The target is small ribosomal subunit protein uS19c.

Target sequence: MTRSLKKGPFVADHLLKKIEDLNLKKEKKIIITWSRASTIVPTMIGHTIAVYNGQEHLPIYITDRMIGHKLGEFAPTRNFRGHTKSDKKSRR

Starting antibody Fv, numbered sequentially along each chain: VH: EVQLVQSGAEVKKPGSSVKVSCKASGYTFTLSYMHWVRQAPGQGLEWIGEIITNSGRAKYNQKFKDRATLTVDKSTSTAYMELSSLRSEDTAVYYCARTTIADEITSPDVWGQGTLVTVSS VL: DIQMTQSPSSVSASVGDRVTITCKASQSVGDYRAWYQQKPGKSPKLLIYKGNNLQSGVPSRFSDSGSGTDFTLTISSLQPEDFATYFCQQDKNGTITFGGGTKVEIK

Predicted starting complex, target first:
Amino acid sequence: MTRSLKKGPFVADHLLKKIEDLNLKKEKKIIITWSRASTIVPTMIGHTIAVYNGQEHLPIYITDRMIGHKLGEFAPTRNFRGHTKSDKKSRR
Amino acid sequence: EVQLVQSGAEVKKPGSSVKVSCKASGYTFTLSYMHWVRQAPGQGLEWIGEIITNSGRAKYNQKFKDRATLTVDKSTSTAYMELSSLRSEDTAVYYCARTTIADEITSPDVWGQGTLVTVSS
Amino acid sequence: DIQMTQSPSSVSASVGDRVTITCKASQSVGDYRAWYQQKPGKSPKLLIYKGNNLQSGVPSRFSDSGSGTDFTLTISSLQPEDFATYFCQQDKNGTITFGGGTKVEIK
């Protein structure tokens, strides 16, 4: 069975499990993930998900207006960390 | 300090377009929504739309969908709102306002100073 | 489209009075609501967000109460600096609507 036969959007299994566990315990802890491709679904609302951007995990507070978007859409790559223009101008 | 600084007042003729800029500083521009809201003289607040500053994906109030265009330039931390086919009813102060996505403040919390756009026939 | 009906349109009150401003949403907005203060010639200022959360620097005399369809801003003891226009706002389902505003005038 491929993902195309499933109903609903892609959510990484480990992320969904973490969210479900926290919801059952009524806990609010920052959820750390590398899954930029996961789609934001209603069970995530009210959680803070720290999404990897290539260097660090950026905390994103999940709201209902974000439903249907991918987590990576909200976690920008840092423009200046690996390729800062001030470090590269003349001394390259 | 978090700031939104908008471009200056404009006087326009009916049928023309206006493009208002909003330069952000003091926070991570790409971890936000930018909203545009207008206020006609003596009137209330009217939401025009919002843009996800990282992706450039925008959503519009249906009233403005055919005439408004929201864009961003991430390299200058600047958001833009363009309104075309101007009419006298479009005379208003236009505000940009941000919502950070990094914490629980889910409503626009920092506003620009406003840009008066006057459309005179 | 969630319509926001705000009342009254204006109120005159004395320093020390309790002032209430109500907002009715055409459907439940849950906690996705906010209150703004706007003084003449100035940008709106966020007072309360996400139901009853007070923005930093906002005095505790401001509060929100009610439900996702009927909610109220209360100023428990009106101060001279509270002369302003107030707006409710909803941001449920990715759209934003504002109430028509309430002008608070000090007698």

All the structures and binding outcomes here are computed predictions, not measurements.

Does the heavy S55H variant retain less predicted affinity than the starting design, our reference? Yes, far less. This CDR-H2 serine lies against target E73 and hydrogen-bonds to it. With histidine, the antibody cannot be placed reliably, so we can only infer that a ring is too bulky for a spot that suits a small hydroxyl.

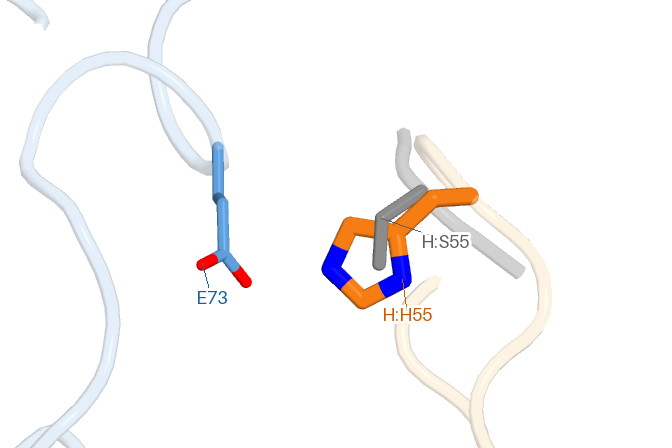
Heavy S55H beside target E73, with the old side chain in gray, the new one in orange and the target in blue. Dashes in these pictures mark polar contacts in a single prediction; only those that persist from model to model count as bonds in the text.

If you try heavy R57K+I101L with light Y32D+G94E, what do you anticipate for binding? A predicted decline. In the reference, heavy R57 hydrogen-bonds to target H69 and forms a salt bridge with E73, while heavy I101 nestles against target I60, M66 and F74. Light Y32 rests on target D64, and light G94 grazes target R65. The variant's pose is uncertain. An aspartate beside target D64 may be repelled, but no substitution can be singled out.

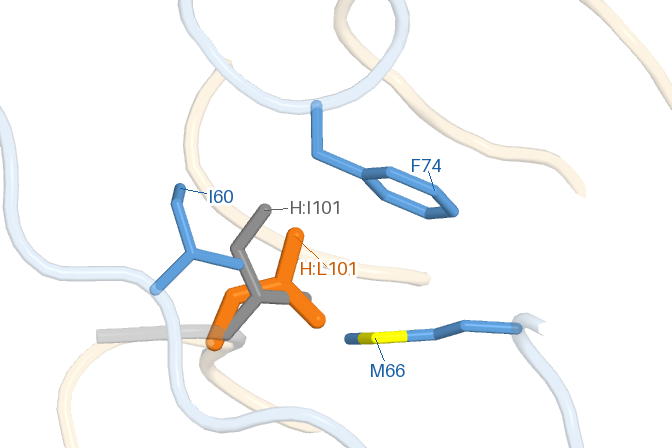
Heavy I101L with target I60, M66 and F74.

Can heavy N54I+D103S+E104I with light G94I be regarded as beneficial? No, the set is predicted to be highly detrimental. Heavy N54 hydrogen-bonds to the backbone of target E73 and leans on P76. Heavy E104 lies against target Y61, whereas heavy D103 and light G94 make only glancing contact. No dependable pose emerges. Isoleucine cannot supply the asparagine's side-chain hydrogen bond, which is one possible cause among several.

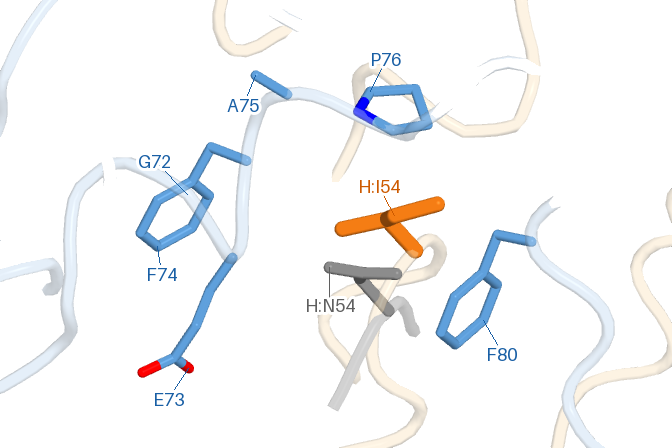
Heavy N54I along target G72 through P76.

How would you sum up the binding consequence of heavy S55N with light G94Y? Decline, and a steep one in the prediction. The serine that bonds to target E73 is replaced again, and a large ring takes over from a glycine near target R65. Either could crowd the interface, although the new contacts are too uncertain to tell.

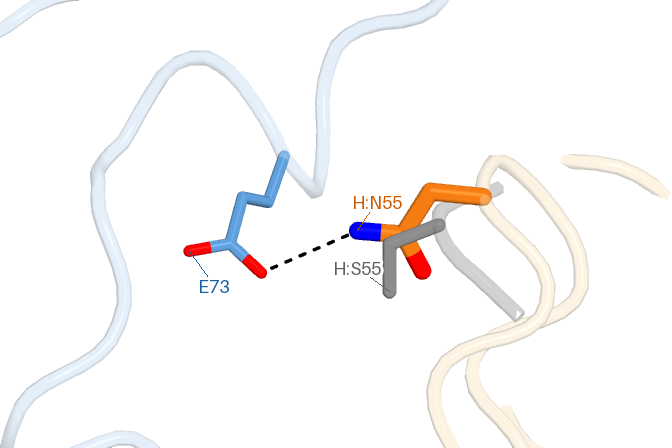
Heavy S55N beside target E73.

Which word fits the modelled binding of heavy Y33D+S55R, stronger or weaker? Weaker, by a wide margin. Heavy Y33, in CDR-H1, covers target R65 and F74, and aspartate offers much less surface. You might expect arginine at heavy 55 to pair with target E73, yet the variant finds no convincing position. Opposite charges probably help only when shape and distance also suit.

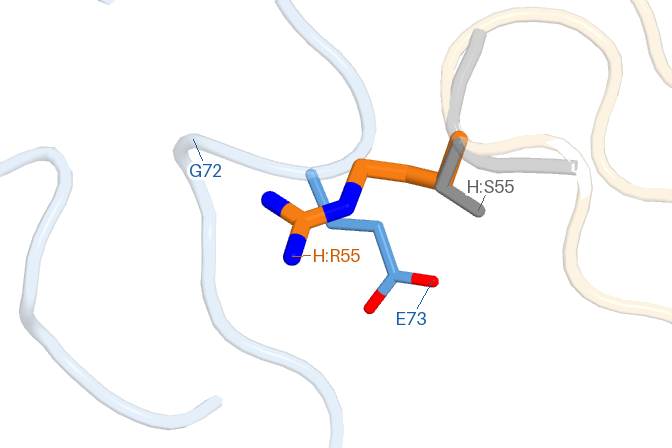
Heavy S55R near target G72 and E73, with the variant laid onto the earlier design's pose.

Does heavy L31D leave less predicted affinity than the reference has? Yes, much less. This CDR-H1 leucine meets target P76, one nonpolar surface against another. Where the aspartate would sit is unclear, but a short, charged group plausibly pays to shed its water and gets little back from a proline. The starting design is still the reference.

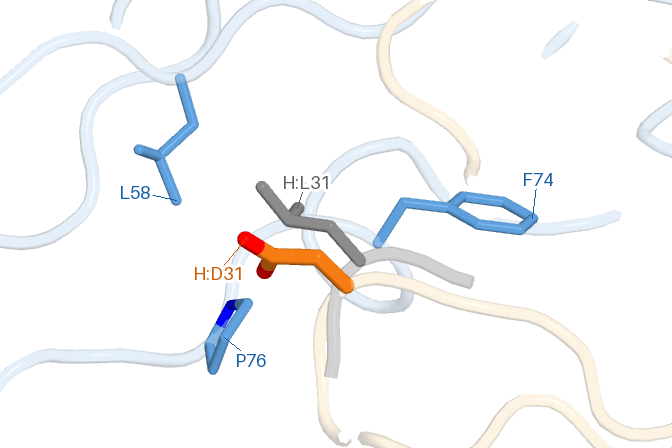
Heavy L31D with target L58, F74 and P76.

What would you anticipate from heavy A102I? An improvement in predicted binding, so this variant becomes the reference. The CDR-H3 alanine only brushes target P59, and isoleucine brushes both P59 and Y61, while heavy T106 loses its packing against target Y61. Such faint contacts do not explain the gain, though a branched side chain might steady the loop.

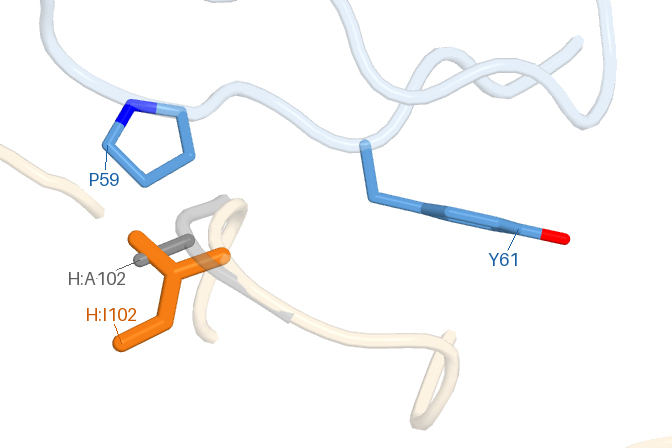
Heavy A102I with target P59 and Y61.

Is heavy N54D+I102V with light K92Q+I96D beneficial for engaging the target? No, it is computed to be severely detrimental, and its pose is unresolved. Heavy I102, light K92 and light I96 only skim the target in the reference. Aspartate at heavy 54 cannot donate a side-chain hydrogen bond to the backbone of target E73, and it brings like charges together. That is a reasonable suspect, but this step does not isolate it.

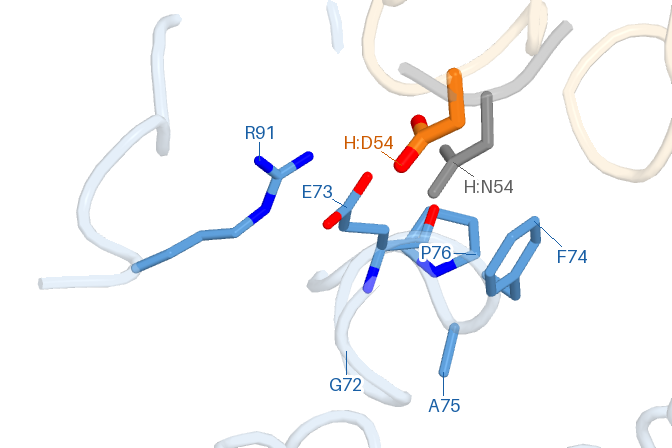
Heavy N54D with target G72 through P76 and R91.

What does heavy I52V do to predicted binding? Decline, and the drop is large. This CDR-H2 isoleucine spans target H69, E73 and F74. Valine, just one carbon smaller, keeps only F74, and heavy I101 also slips off target I60. The chemistry hardly changes, so reach seems to be what matters.

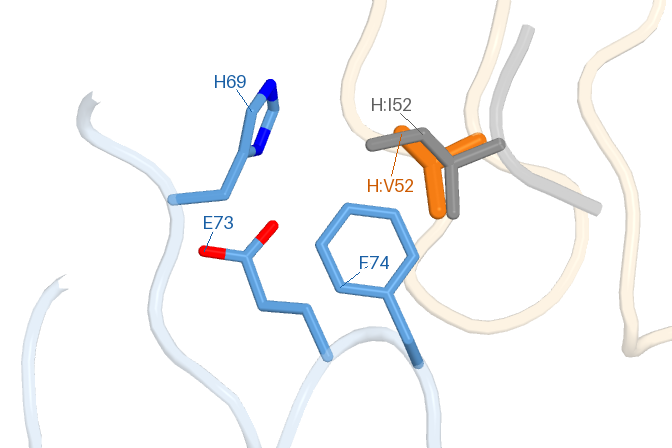
Heavy I52V with target H69, E73 and F74.

Is binding expected to be stronger or weaker with heavy L31N+I101T+D103G and light Y32K? Weaker. Asparagine at heavy 31 merely grazes target P76, where leucine sits snugly. Threonine at heavy 101 keeps the backbone hydrogen bond to target Y61 and the packing against M66 and F74, but gives up I60. The other two positions keep their contacts. Elsewhere, heavy T106 regains target Y61 and heavy I52 leaves target E73. Thinner nonpolar packing may account for the decline.

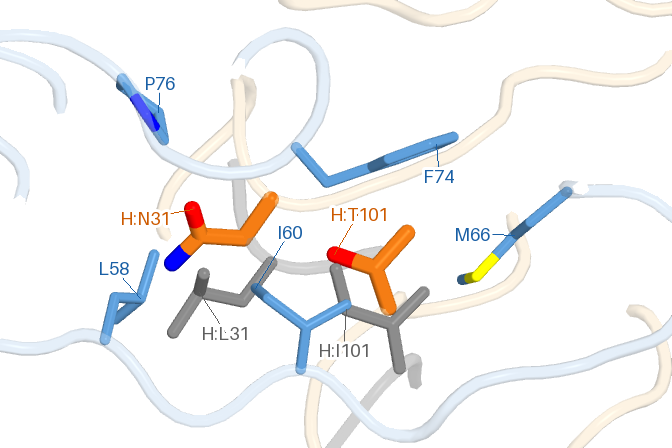
Heavy L31N+I101T with target L58, I60, M66, F74 and P76.

Does heavy L31R with light N93R retain less affinity than the reference? No, it is predicted to hold more, and both substitutions are carried forward. Heavy R31 keeps target P76, extends to L58, and hydrogen-bonds to the backbone of P59 and F74. Arginine suits such a site because its long stem can pack while its tip donates to carbonyls. Light R93 simply preserves a backbone hydrogen bond to target D64, and heavy I52 loses touch with target E73. The contacts point toward heavy R31, although the gain belongs to the pair.

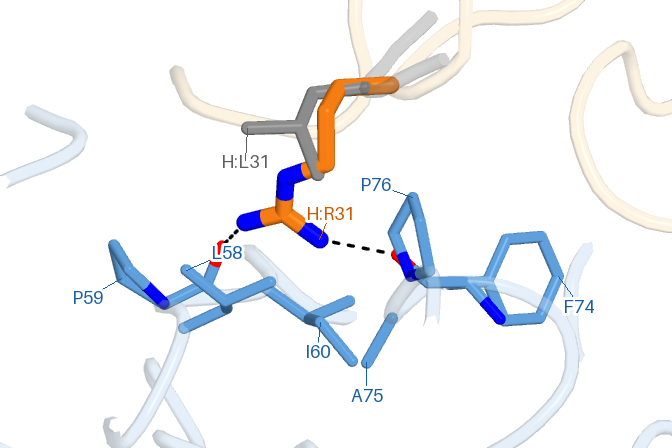
Heavy L31R with target L58, P59, I60, F74, A75 and P76.

If you try heavy Y33E+E50Q, what outcome do you expect? Essentially no change in modelled binding, so the reference stays. The salt bridge to target R65 moves from heavy 50 to heavy 33, and the new glutamine hydrogen-bonds to that same arginine. Heavy H35 and K59 also engage it, and heavy R57 settles against target E73. In exchange, the tyrosine's packing against target R65, M66 and F74 disappears, along with the contacts of heavy I101 with target I60 and light R93 with target D64. Gains and losses appear to cancel.

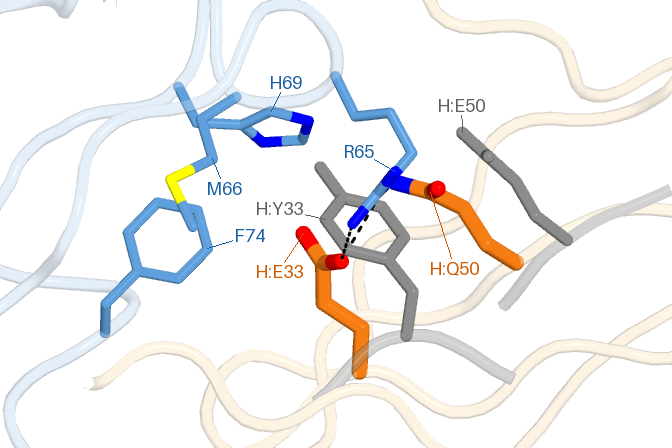
Heavy Y33E+E50Q with target R65, M66, H69 and F74.

Can we call heavy Y33F+I101T+E104T with light Y32K beneficial? Yes, it is predicted to be, and it becomes the reference. Heavy F33 covers the same target residues as tyrosine, and heavy T104 still meets target Y61. Heavy T101 again gives up target I60, and heavy R31 loses its bond to target F74, so the contacts offer no clear explanation. Light K32 may complement the charge of target D64, though it shows only packing. Notice that heavy I101T and light Y32K also occur in a losing step, so the company they keep seems to matter.

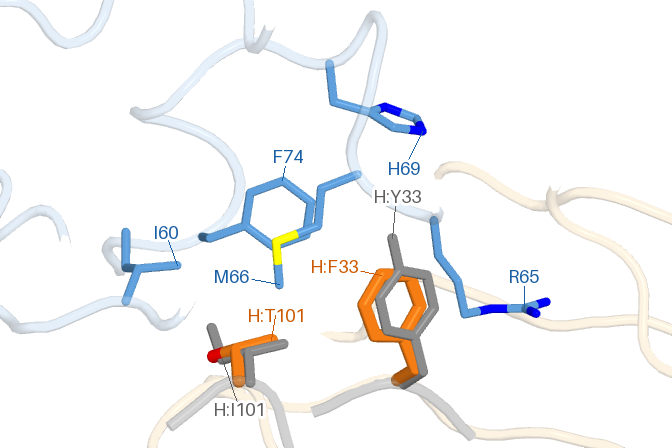
Heavy Y33F+I101T with target I60, R65, M66, H69 and F74.

What verdict describes the predicted effect of heavy T30A+T101M on binding? Decline. Alanine at heavy 30 still rests on target P76. Methionine at heavy 101 keeps the backbone bond to target Y61 and the contact with F74, but loses M66. Heavy I52 replaces heavy N54 in packing against target E73, and light R93 picks up target I67. A long, flexible side chain may fit heavy 101 less well than a compact one, though the alanine could share the blame.

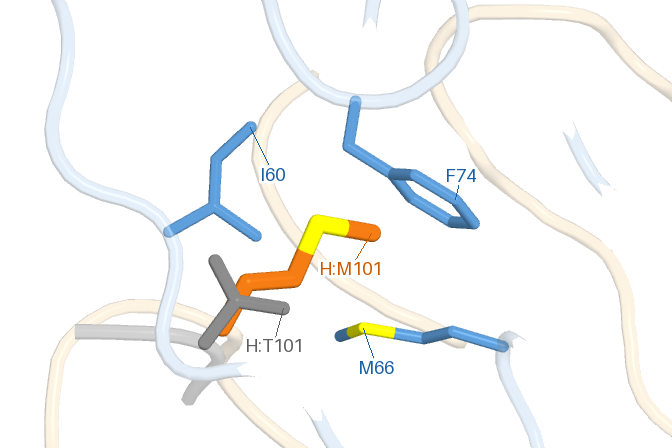
Heavy T101M with target I60, M66 and F74.

Which would you pick for heavy R31I, stronger or weaker? Weaker, according to the prediction. Isoleucine holds on to target P76 but loses both L58 and the hydrogen bond to the backbone of P59. Because this substitution comes alone, it supports the idea that arginine's length and polar tip add something beyond nonpolar contact.

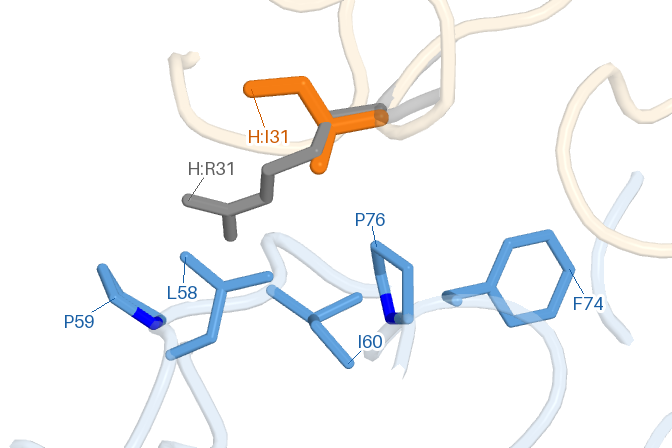
Heavy R31I with target L58, P59, I60, F74 and P76.

The best design overall carries heavy L31R+Y33F+I101T+A102I+E104T and light Y32K+N93R. It is predicted to bind far better than the start, with a confidently modelled interface.

Final sequence: VH: EVQLVQSGAEVKKPGSSVKVSCKASGYTFTRSFMHWVRQAPGQGLEWIGEIITNSGRAKYNQKFKDRATLTVDKSTSTAYMELSSLRSEDTAVYYCARTTTIDTITSPDVWGQGTLVTVSS VL: DIQMTQSPSSVSASVGDRVTITCKASQSVGDKRAWYQQKPGKSPKLLIYKGNNLQSGVPSRFSDSGSGTDFTLTISSLQPEDFATYFCQQDKRGTITFGGGTKVEIK

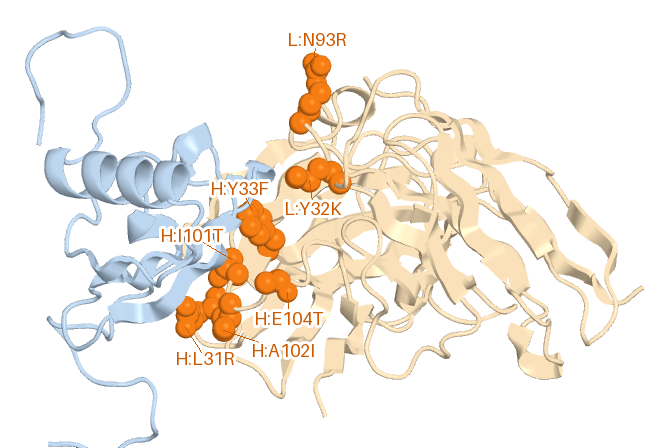
The whole final complex, with the target in pale blue, the binder in pale orange and the side chains that differ from the start as orange spheres.

So what does this target want from a binder? Around target H69, E73 and F74, the predictions favor leaving CDR-H2 intact, with a full-length isoleucine at heavy 52 and a small serine at heavy 55. The hydrogen-bond donor at heavy 54 and the arginine at heavy 57 also look worth keeping, though they are only changed in combinations. Heavy 31 does best with arginine, which reaches target L58, P76 and the nearby backbone.

Around target R65, M66 and F74, the favored arrangement is an aromatic ring at heavy 33 with glutamate at heavy 50, although moving the acid to heavy 33, with glutamine at 50, does about as well. Along the target strand bearing Y61, the predictions favor threonine or isoleucine at heavy 101, its backbone hydrogen bond intact, and isoleucine at heavy 102. Heavy T104, heavy T106 and light K50 also hold target Y61, while light K32 meets target D64. The predictions argue most clearly against shortening heavy 52, enlarging heavy 55 or putting aspartate at heavy 31.